# Substitutions in a minibinder against a rubrerythrin diiron-binding domain

The target is a bacterial rubrerythrin diiron-binding domain-containing protein.

Target sequence: MFGFNAEEVFQMAIELEEHGKAFYDKAQELVDDETVKELFRYLGAEEIKHKKKFEELKASLPDQAKGGSVHDPHGEMDQYLKMMADMHVFRTSQGVDDRLGAVKTAEDALKLAIEFEKDSVIFFLSMQDATDDNKGKELIGQLVKEEQEHLRKLTVKLRDLKKK

Starting binder sequence: SDDEEKEQLKPFLPMLLRIIRRLAAELGDDEDSEEVEEFIEEMEDVIENVDDVDVEEMEEMARAGLKILSKLLLEIVTR

Co-folded model of the target and the binder:
Amino acid sequence: MFGFNAEEVFQMAIELEEHGKAFYDKAQELVDDETVKELFRYLGAEEIKHKKKFEELKASLPDQAKGGSVHDPHGEMDQYLKMMADMHVFRTSQGVDDRLGAVKTAEDALKLAIEFEKDSVIFFLSMQDATDDNKGKELIGQLVKEEQEHLRKLTVKLRDLKKK
Amino acid sequence: SDDEEKEQLKPFLPMLLRIIRRLAAELGDDEDSEEVEEFIEEMEDVIENVDDVDVEEMEEMARAGLKILSKLLLEIVTR
Repeated sequence: MFGFNAEEVFQMAIELEEHGKAFYDKAQELVDDETVKELFRYLGAEEIKHKKKFEELKASLPDQAKGGSVHDPHGEMDQYLKMMADMHVFRTSQGVDDRLGAVKTAEDALKLAIEFEKDSVIFFLSMQDATDDNKGKELIGQLVKEEQEHLRKLTVKLRDLKKK
Repeated sequence: SDDEEKEQLKPFLPMLLRIIRRLAAELGDDEDSEEVEEFIEEMEDVIENVDDVDVEEMEEMARAGLKILSKLLLEIVTR
């Protein structure tokens, strides 16, 4: 049982992961630093895995809805999650393209990737917090931990790059 | 409109505060965080008095909350 419109929210998560994959594919073409390219290639592959996990959750929704209860009569969780998604740096594919147009260096690309992963962690934390089902909380929590690790790798890479 | 935006912000602030508290607890008591604890108290006051607070103050609190949340997250991942 989810405290929000799970089909719509999982679709938002899928789209954010798609936009993240598109970002990493395009960004690796723009940077010359080979260690940053490899990190972006790895992170792009991780976005595909996360997208698949959300697609599976979305596809199984009819089975999961049978035992649910109605405890969000004003749609407050849906409103909250929509606001968080709307603030995401890669909410749209056009937003991805616009931000990539300003990327000139590996440092620029890393800063933008950090914004993406930070916004993604915050959105998935919000999803987890809004989820009433213990199994759903656990699954989303695993994805949150993975996105936190992605953010950590990026921040370390940026710091190492700036020390050169 | 002010009325529409205020209705959206009323549930937003408590939910945002829950995530802020969760990340603050994950960092533990090392503390950087007289600033964070002071902010949590301030946000609690706005939430407790939400019907008396205008939309501009609610918007400022939401923006400040997002900045605090971002800071906490970066501290967690870089420790």

Every structure and outcome here is a computed prediction, not a laboratory measurement.

## 1. Leu74Asn

The first substitution, Leu74Asn, loosens the binder's predicted hold on the target. Leu74, in binder helix 3, lies against target Lys118 and Leu151. Asparagine hydrogen-bonds to Lys118 but gives up the packing, and other contacts rearrange. The polar bond apparently cannot replace a well-fitted nonpolar surface. The starting design remains the template, the best design so far, against which each mutant is compared.

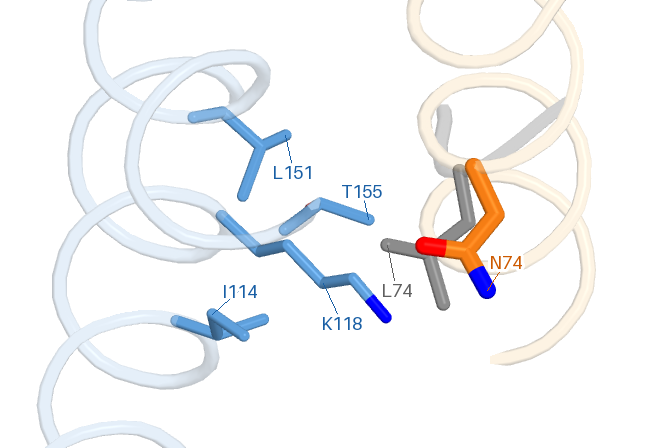
Leu74Asn beside target Lys118, Leu151 and Thr155, with the old side chain gray, the new one orange and target residues blue. These views use one predicted model apiece and draw its polar contacts as dashes; the text goes by what most predictions agree on, which may be fewer bonds.

## 2. Ser70Trp

With Ser70Trp, predicted binding worsens greatly. Ser70, in binder helix 3, hydrogen-bonds to target Lys118, whereas the mutant has no reliable modelled placement on the target. A large, rigid ring may be hard to accommodate here, though no contacts are available to confirm it. The template keeps serine.

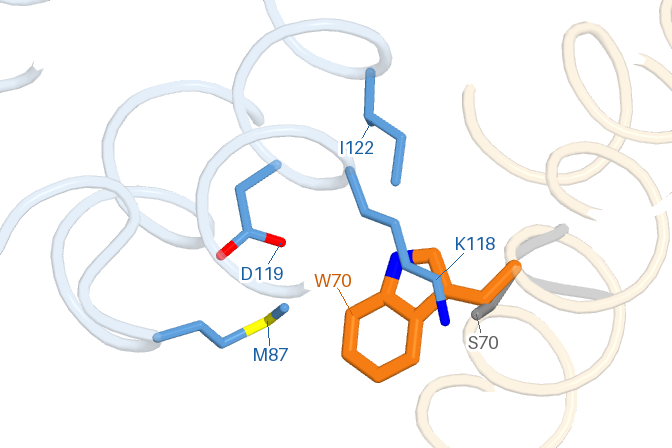
Ser70Trp with target Met87, Lys118, Asp119 and Ile122.

## 3. Arg18Tyr

Arg18Tyr gives a much worse predicted binder and is set aside. Arg18, in binder helix 1, forms a salt bridge with target Asp129. With tyrosine, the arrangement of the complex becomes uncertain. The substitution both removes a charge and adds a ring, and this mutant alone cannot separate those effects.

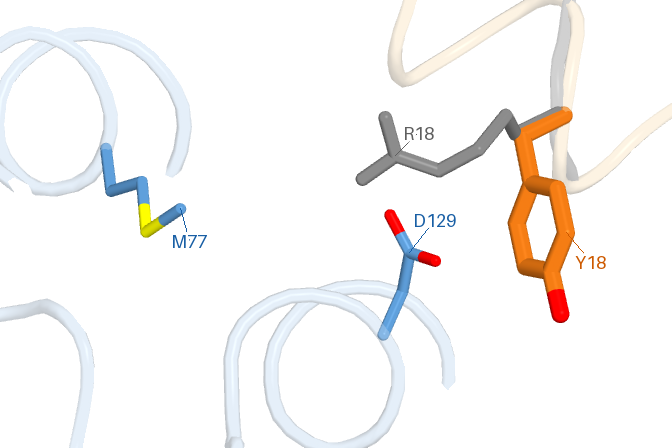
Arg18Tyr with target Met77 and Asp129.

## 4. Leu69Phe

Taken on its own, Leu69Phe appears to disfavor binding in the model. Leu69, in binder helix 3, rests on target Ile122, and phenylalanine reaches target Val121 as well. However, binder Ile19, Leu23 and Leu66 lose contact with target Asp129, Leu125 and Met84, respectively. The ring seems to gain local packing at the expense of the surrounding fit, so leucine stays.

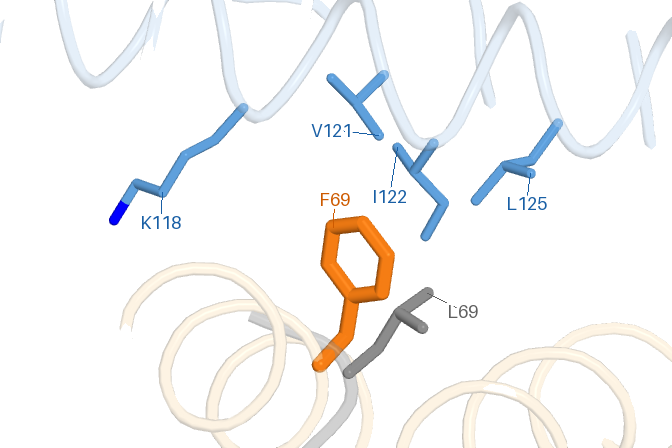
Leu69Phe with target Lys118, Val121, Ile122 and Leu125.

## 5. Glu26Arg

Predicted affinity for the Glu26Arg mutant goes down. Glu26, in binder helix 1, has no consistent contact with the target, yet reversing its charge leaves the complex without a dependable structure. The contacts do not explain this result. The template is unchanged.

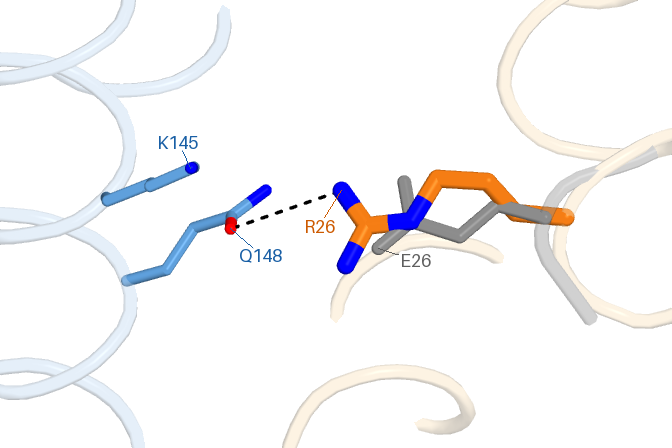
Glu26Arg with target Lys145 and Gln148.

## 6. Arg18Asn

Arg18Asn leaves predicted binding essentially as it was. The short, neutral asparagine only grazes target Asp129, so arginine's salt bridge appears dispensable. This suggests that Arg18Tyr suffers from its bulky ring more than from the missing charge. With nothing gained, the template retains arginine.

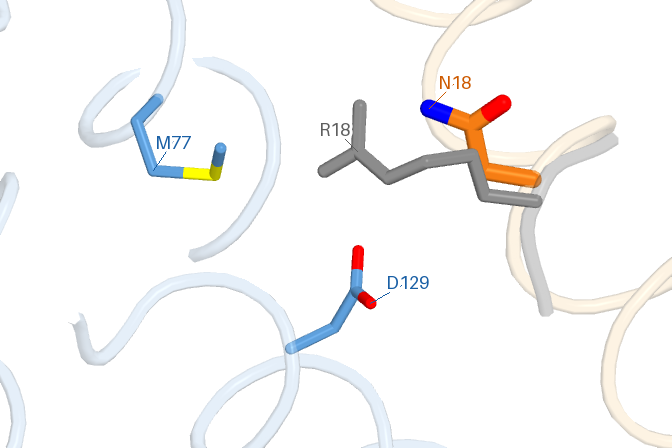
Arg18Asn with target Met77 and Asp129.

## 7. Arg22Phe

After Arg22Phe, the modelled hold on the target is neither tighter nor looser. Arg22, in binder helix 1, hydrogen-bonds to target Gln128. Phenylalanine instead leans on target Leu125, while binder Leu73 picks up target Gln148. New packing plausibly offsets the lost bond, and the substitution is not adopted.

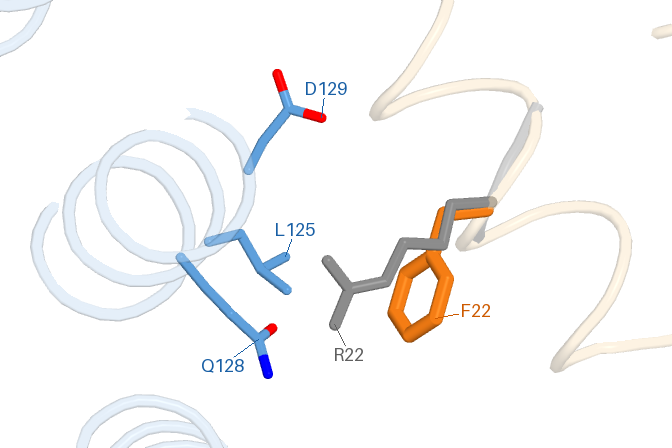
Arg22Phe with target Leu125, Gln128 and Asp129.

## 8. Phe12Leu

With Phe12Leu, predicted binding holds about steady. Phe12, in binder helix 1, covers a hydrophobic patch of target Tyr80, Met83, Met84 and Met87. The smaller leucine keeps Tyr80 and Met83, and, among other small shifts, binder Leu16 now meets Met84. This neighbor may compensate for the missing ring. Phenylalanine stays in the template.

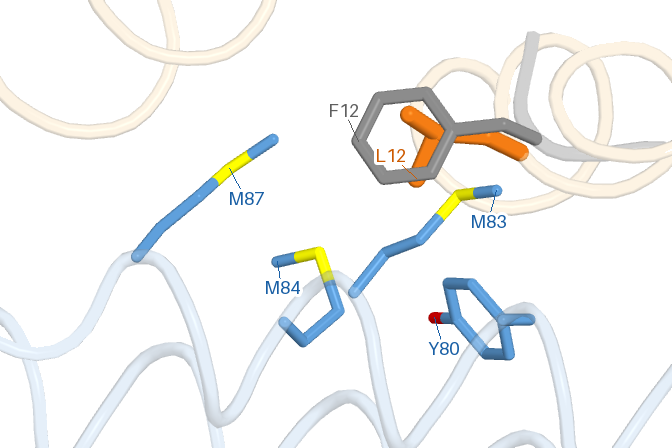
Phe12Leu with target Tyr80, Met83, Met84 and Met87.

## 9. Gln8Ser

Gln8Ser brings no appreciable change in predicted binding. Both glutamine and serine at this site in binder helix 1 merely brush target Gln79 and Met83, so shortening the side chain probably sacrifices little. The template stands.

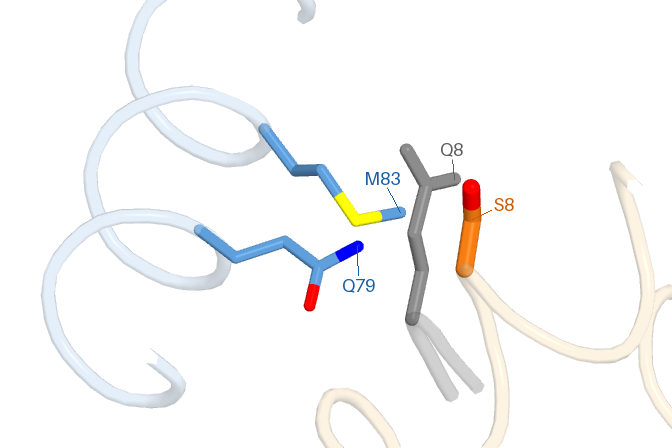
Gln8Ser with target Gln79 and Met83.

## 10. Val77Phe

By itself, Val77Phe appears to disfavor modelled binding strongly. Val77, near the end of binder helix 3, nestles against target Gln148, Leu151 and Arg152. The mutant cannot be positioned on the target with confidence, perhaps because a space suited to compact valine has no room for a ring. Valine is retained.

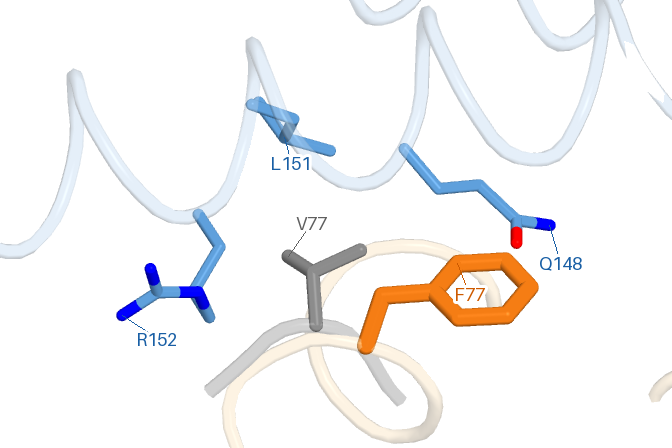
Val77Phe with target Gln148, Leu151 and Arg152.

## 11. Leu74Trp

Predicted affinity falls for Leu74Trp, and the mutant is dropped. Tryptophan keeps leucine's contact with target Lys118 but trades Leu151 for Thr155. Binder Leu66 also loses target Met84, and binder Val77 loses target Gln148. Both asparagine and tryptophan give up Leu151, suggesting that this site prefers a medium-sized aliphatic side chain that can reach it.

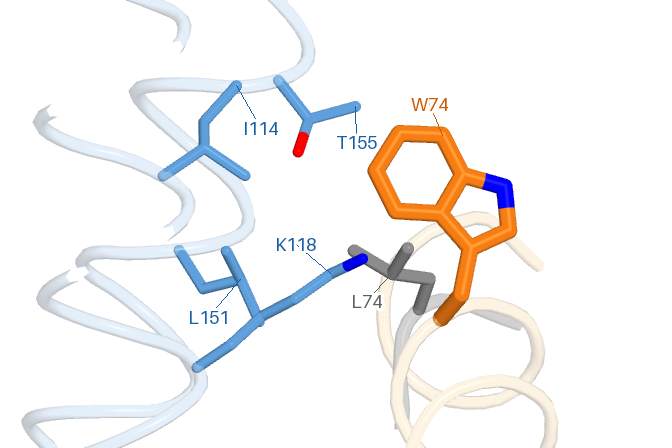
Leu74Trp with target Lys118, Leu151 and Thr155.

## 12. Ser70Lys

Ser70Lys greatly boosts predicted binding. In place of serine's hydrogen bond to target Lys118, lysine forms a salt bridge with target Asp119 and lies along Ile122. Its flexible hydrocarbon stem can follow a nonpolar surface while delivering a positive charge to the carboxylate, a combination that tryptophan cannot offer and that probably explains the gain. This mutant becomes the template.

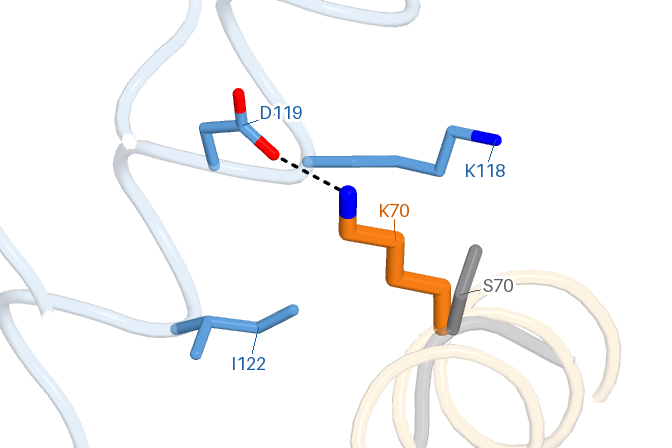
Ser70Lys with target Lys118, Asp119 and Ile122.

## 13. Leu66Tyr

Added to the new template, Leu66Tyr tightens the predicted hold on the target. Leu66, in binder helix 3, contacts target Met84 and Met87. Tyrosine keeps both, extends to target Ile122 and Asp119, and hydrogen-bonds to the aspartate. A ring with a polar tip seems well suited to this boundary between hydrophobic and charged surfaces.

Neighbors may contribute too. Binder Leu16 reaches target Met84, and binder Lys70 gains a salt bridge with target Glu115, although it also approaches the like-charged target Lys118. Ser70Lys+Leu66Tyr is now the template.

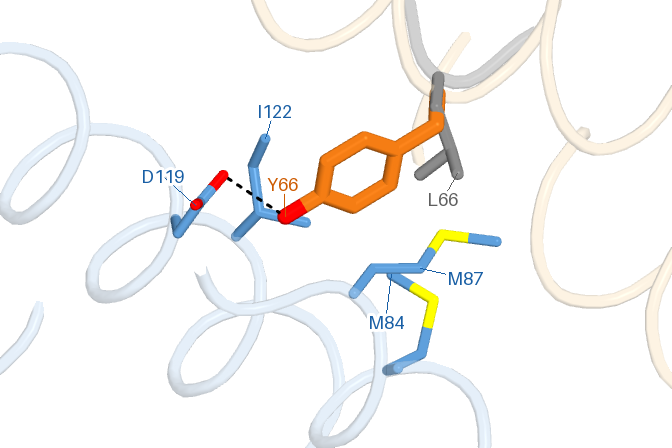
Leu66Tyr with target Met84, Met87, Asp119 and Ile122.

## 14. Pro11Gly

With Pro11Gly, computed binding stays about level. Pro11, in binder helix 1, touches target Glu76, whereas glycine, lacking a side chain, makes no lasting contact. That interaction appears to contribute little. The template keeps proline.

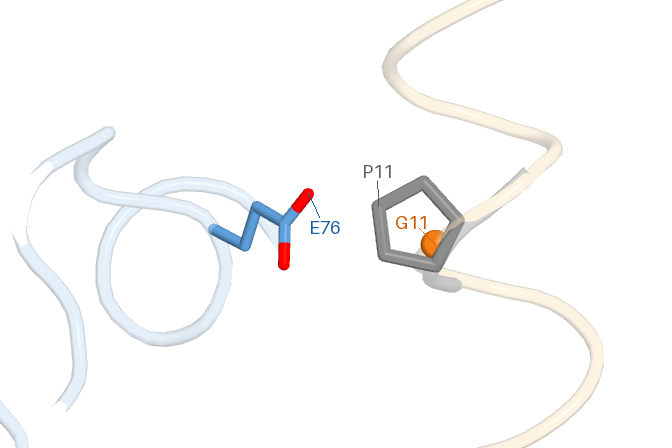
Pro11Gly with target Glu76.

## 15. Leu73Trp

Leu73Trp yields a worse predicted binder. Leu73, in binder helix 3, sits among target Lys118, Val121, Gln148 and Leu151. Tryptophan instead meets target Ile122, Leu125 and Asp129, and the whole binder shifts. Binder Leu16 and Ile19 move onto target Tyr80, and binder Arg22 pairs with target Asp129, while contacts with target Glu76, Gln79 and Met84 are lost. The ring probably outgrows leucine's niche and forces a less favorable arrangement. It is not carried forward.

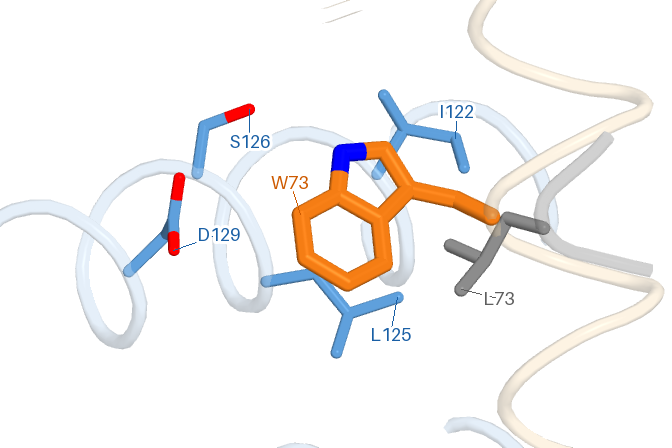
Leu73Trp with target Ile122, Leu125, Ser126 and Asp129, the old binder superimposed on the new pose.

## 16. Lys70Phe

Taken alone, Lys70Phe appears to weaken modelled binding severely. Phenylalanine lies against target Lys118, Asp119 and Ile122 but cannot form lysine's salt bridges with target Glu115 and Asp119. Binder Leu73 also loses target Gln148. Together with the serine and tryptophan results, this suggests that lysine's advantage depends on its charge, for which packing is no substitute. Lysine stays.

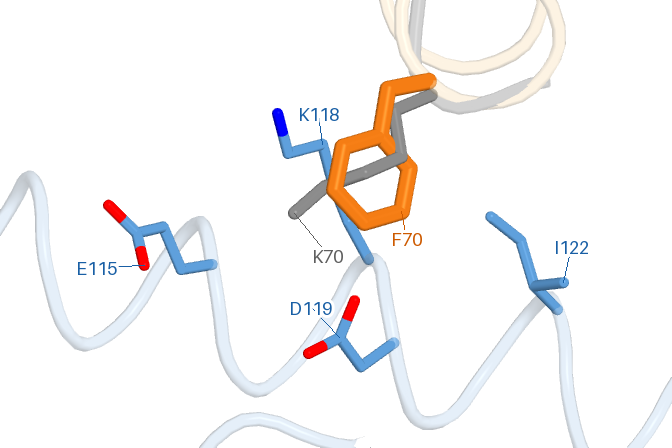
Lys70Phe with target Glu115, Lys118, Asp119 and Ile122.

## The resulting design

The best design is Ser70Lys+Leu66Tyr. It has a confidently modelled interface and is predicted to bind far better than the starting design.

Final binder sequence: SDDEEKEQLKPFLPMLLRIIRRLAAELGDDEDSEEVEEFIEEMEDVIENVDDVDVEEMEEMARAGYKILKKLLLEIVTR

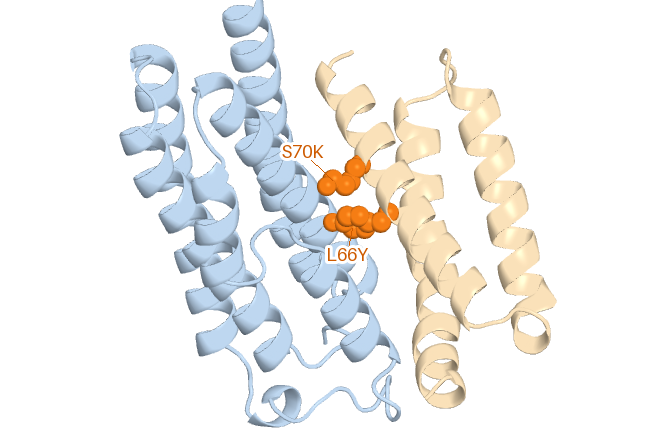
The final complex, with the target pale blue, the binder pale orange and the substituted side chains, Tyr66 and Lys70, as orange spheres.

## What the target wants from a binder

The predictions place the most demanding positions on binder helix 3. They favor a flexible, positively charged side chain at 70, facing target Glu115 and Asp119, and tyrosine at 66, linking target Met84 and Met87 to Asp119. Around these, they favor the original aliphatic residues: Leu69 on target Ile122, and Leu73, Leu74 and Val77 around target Leu151.

Binder helix 1 covers the hydrophobic patch around target Tyr80 with Phe12, Met15 and Leu16, and leucine serves about as well at 12. The individual contacts of binder Gln8, Pro11, Arg18 and Arg22 appear replaceable.

The predictions argue against the aromatic rings tried at binder positions 18, 69, 70, 73, 74 and 77, against asparagine at 74, and against arginine at 26. Added bulk is favored only where it appears to extend the interface while preserving the existing fit.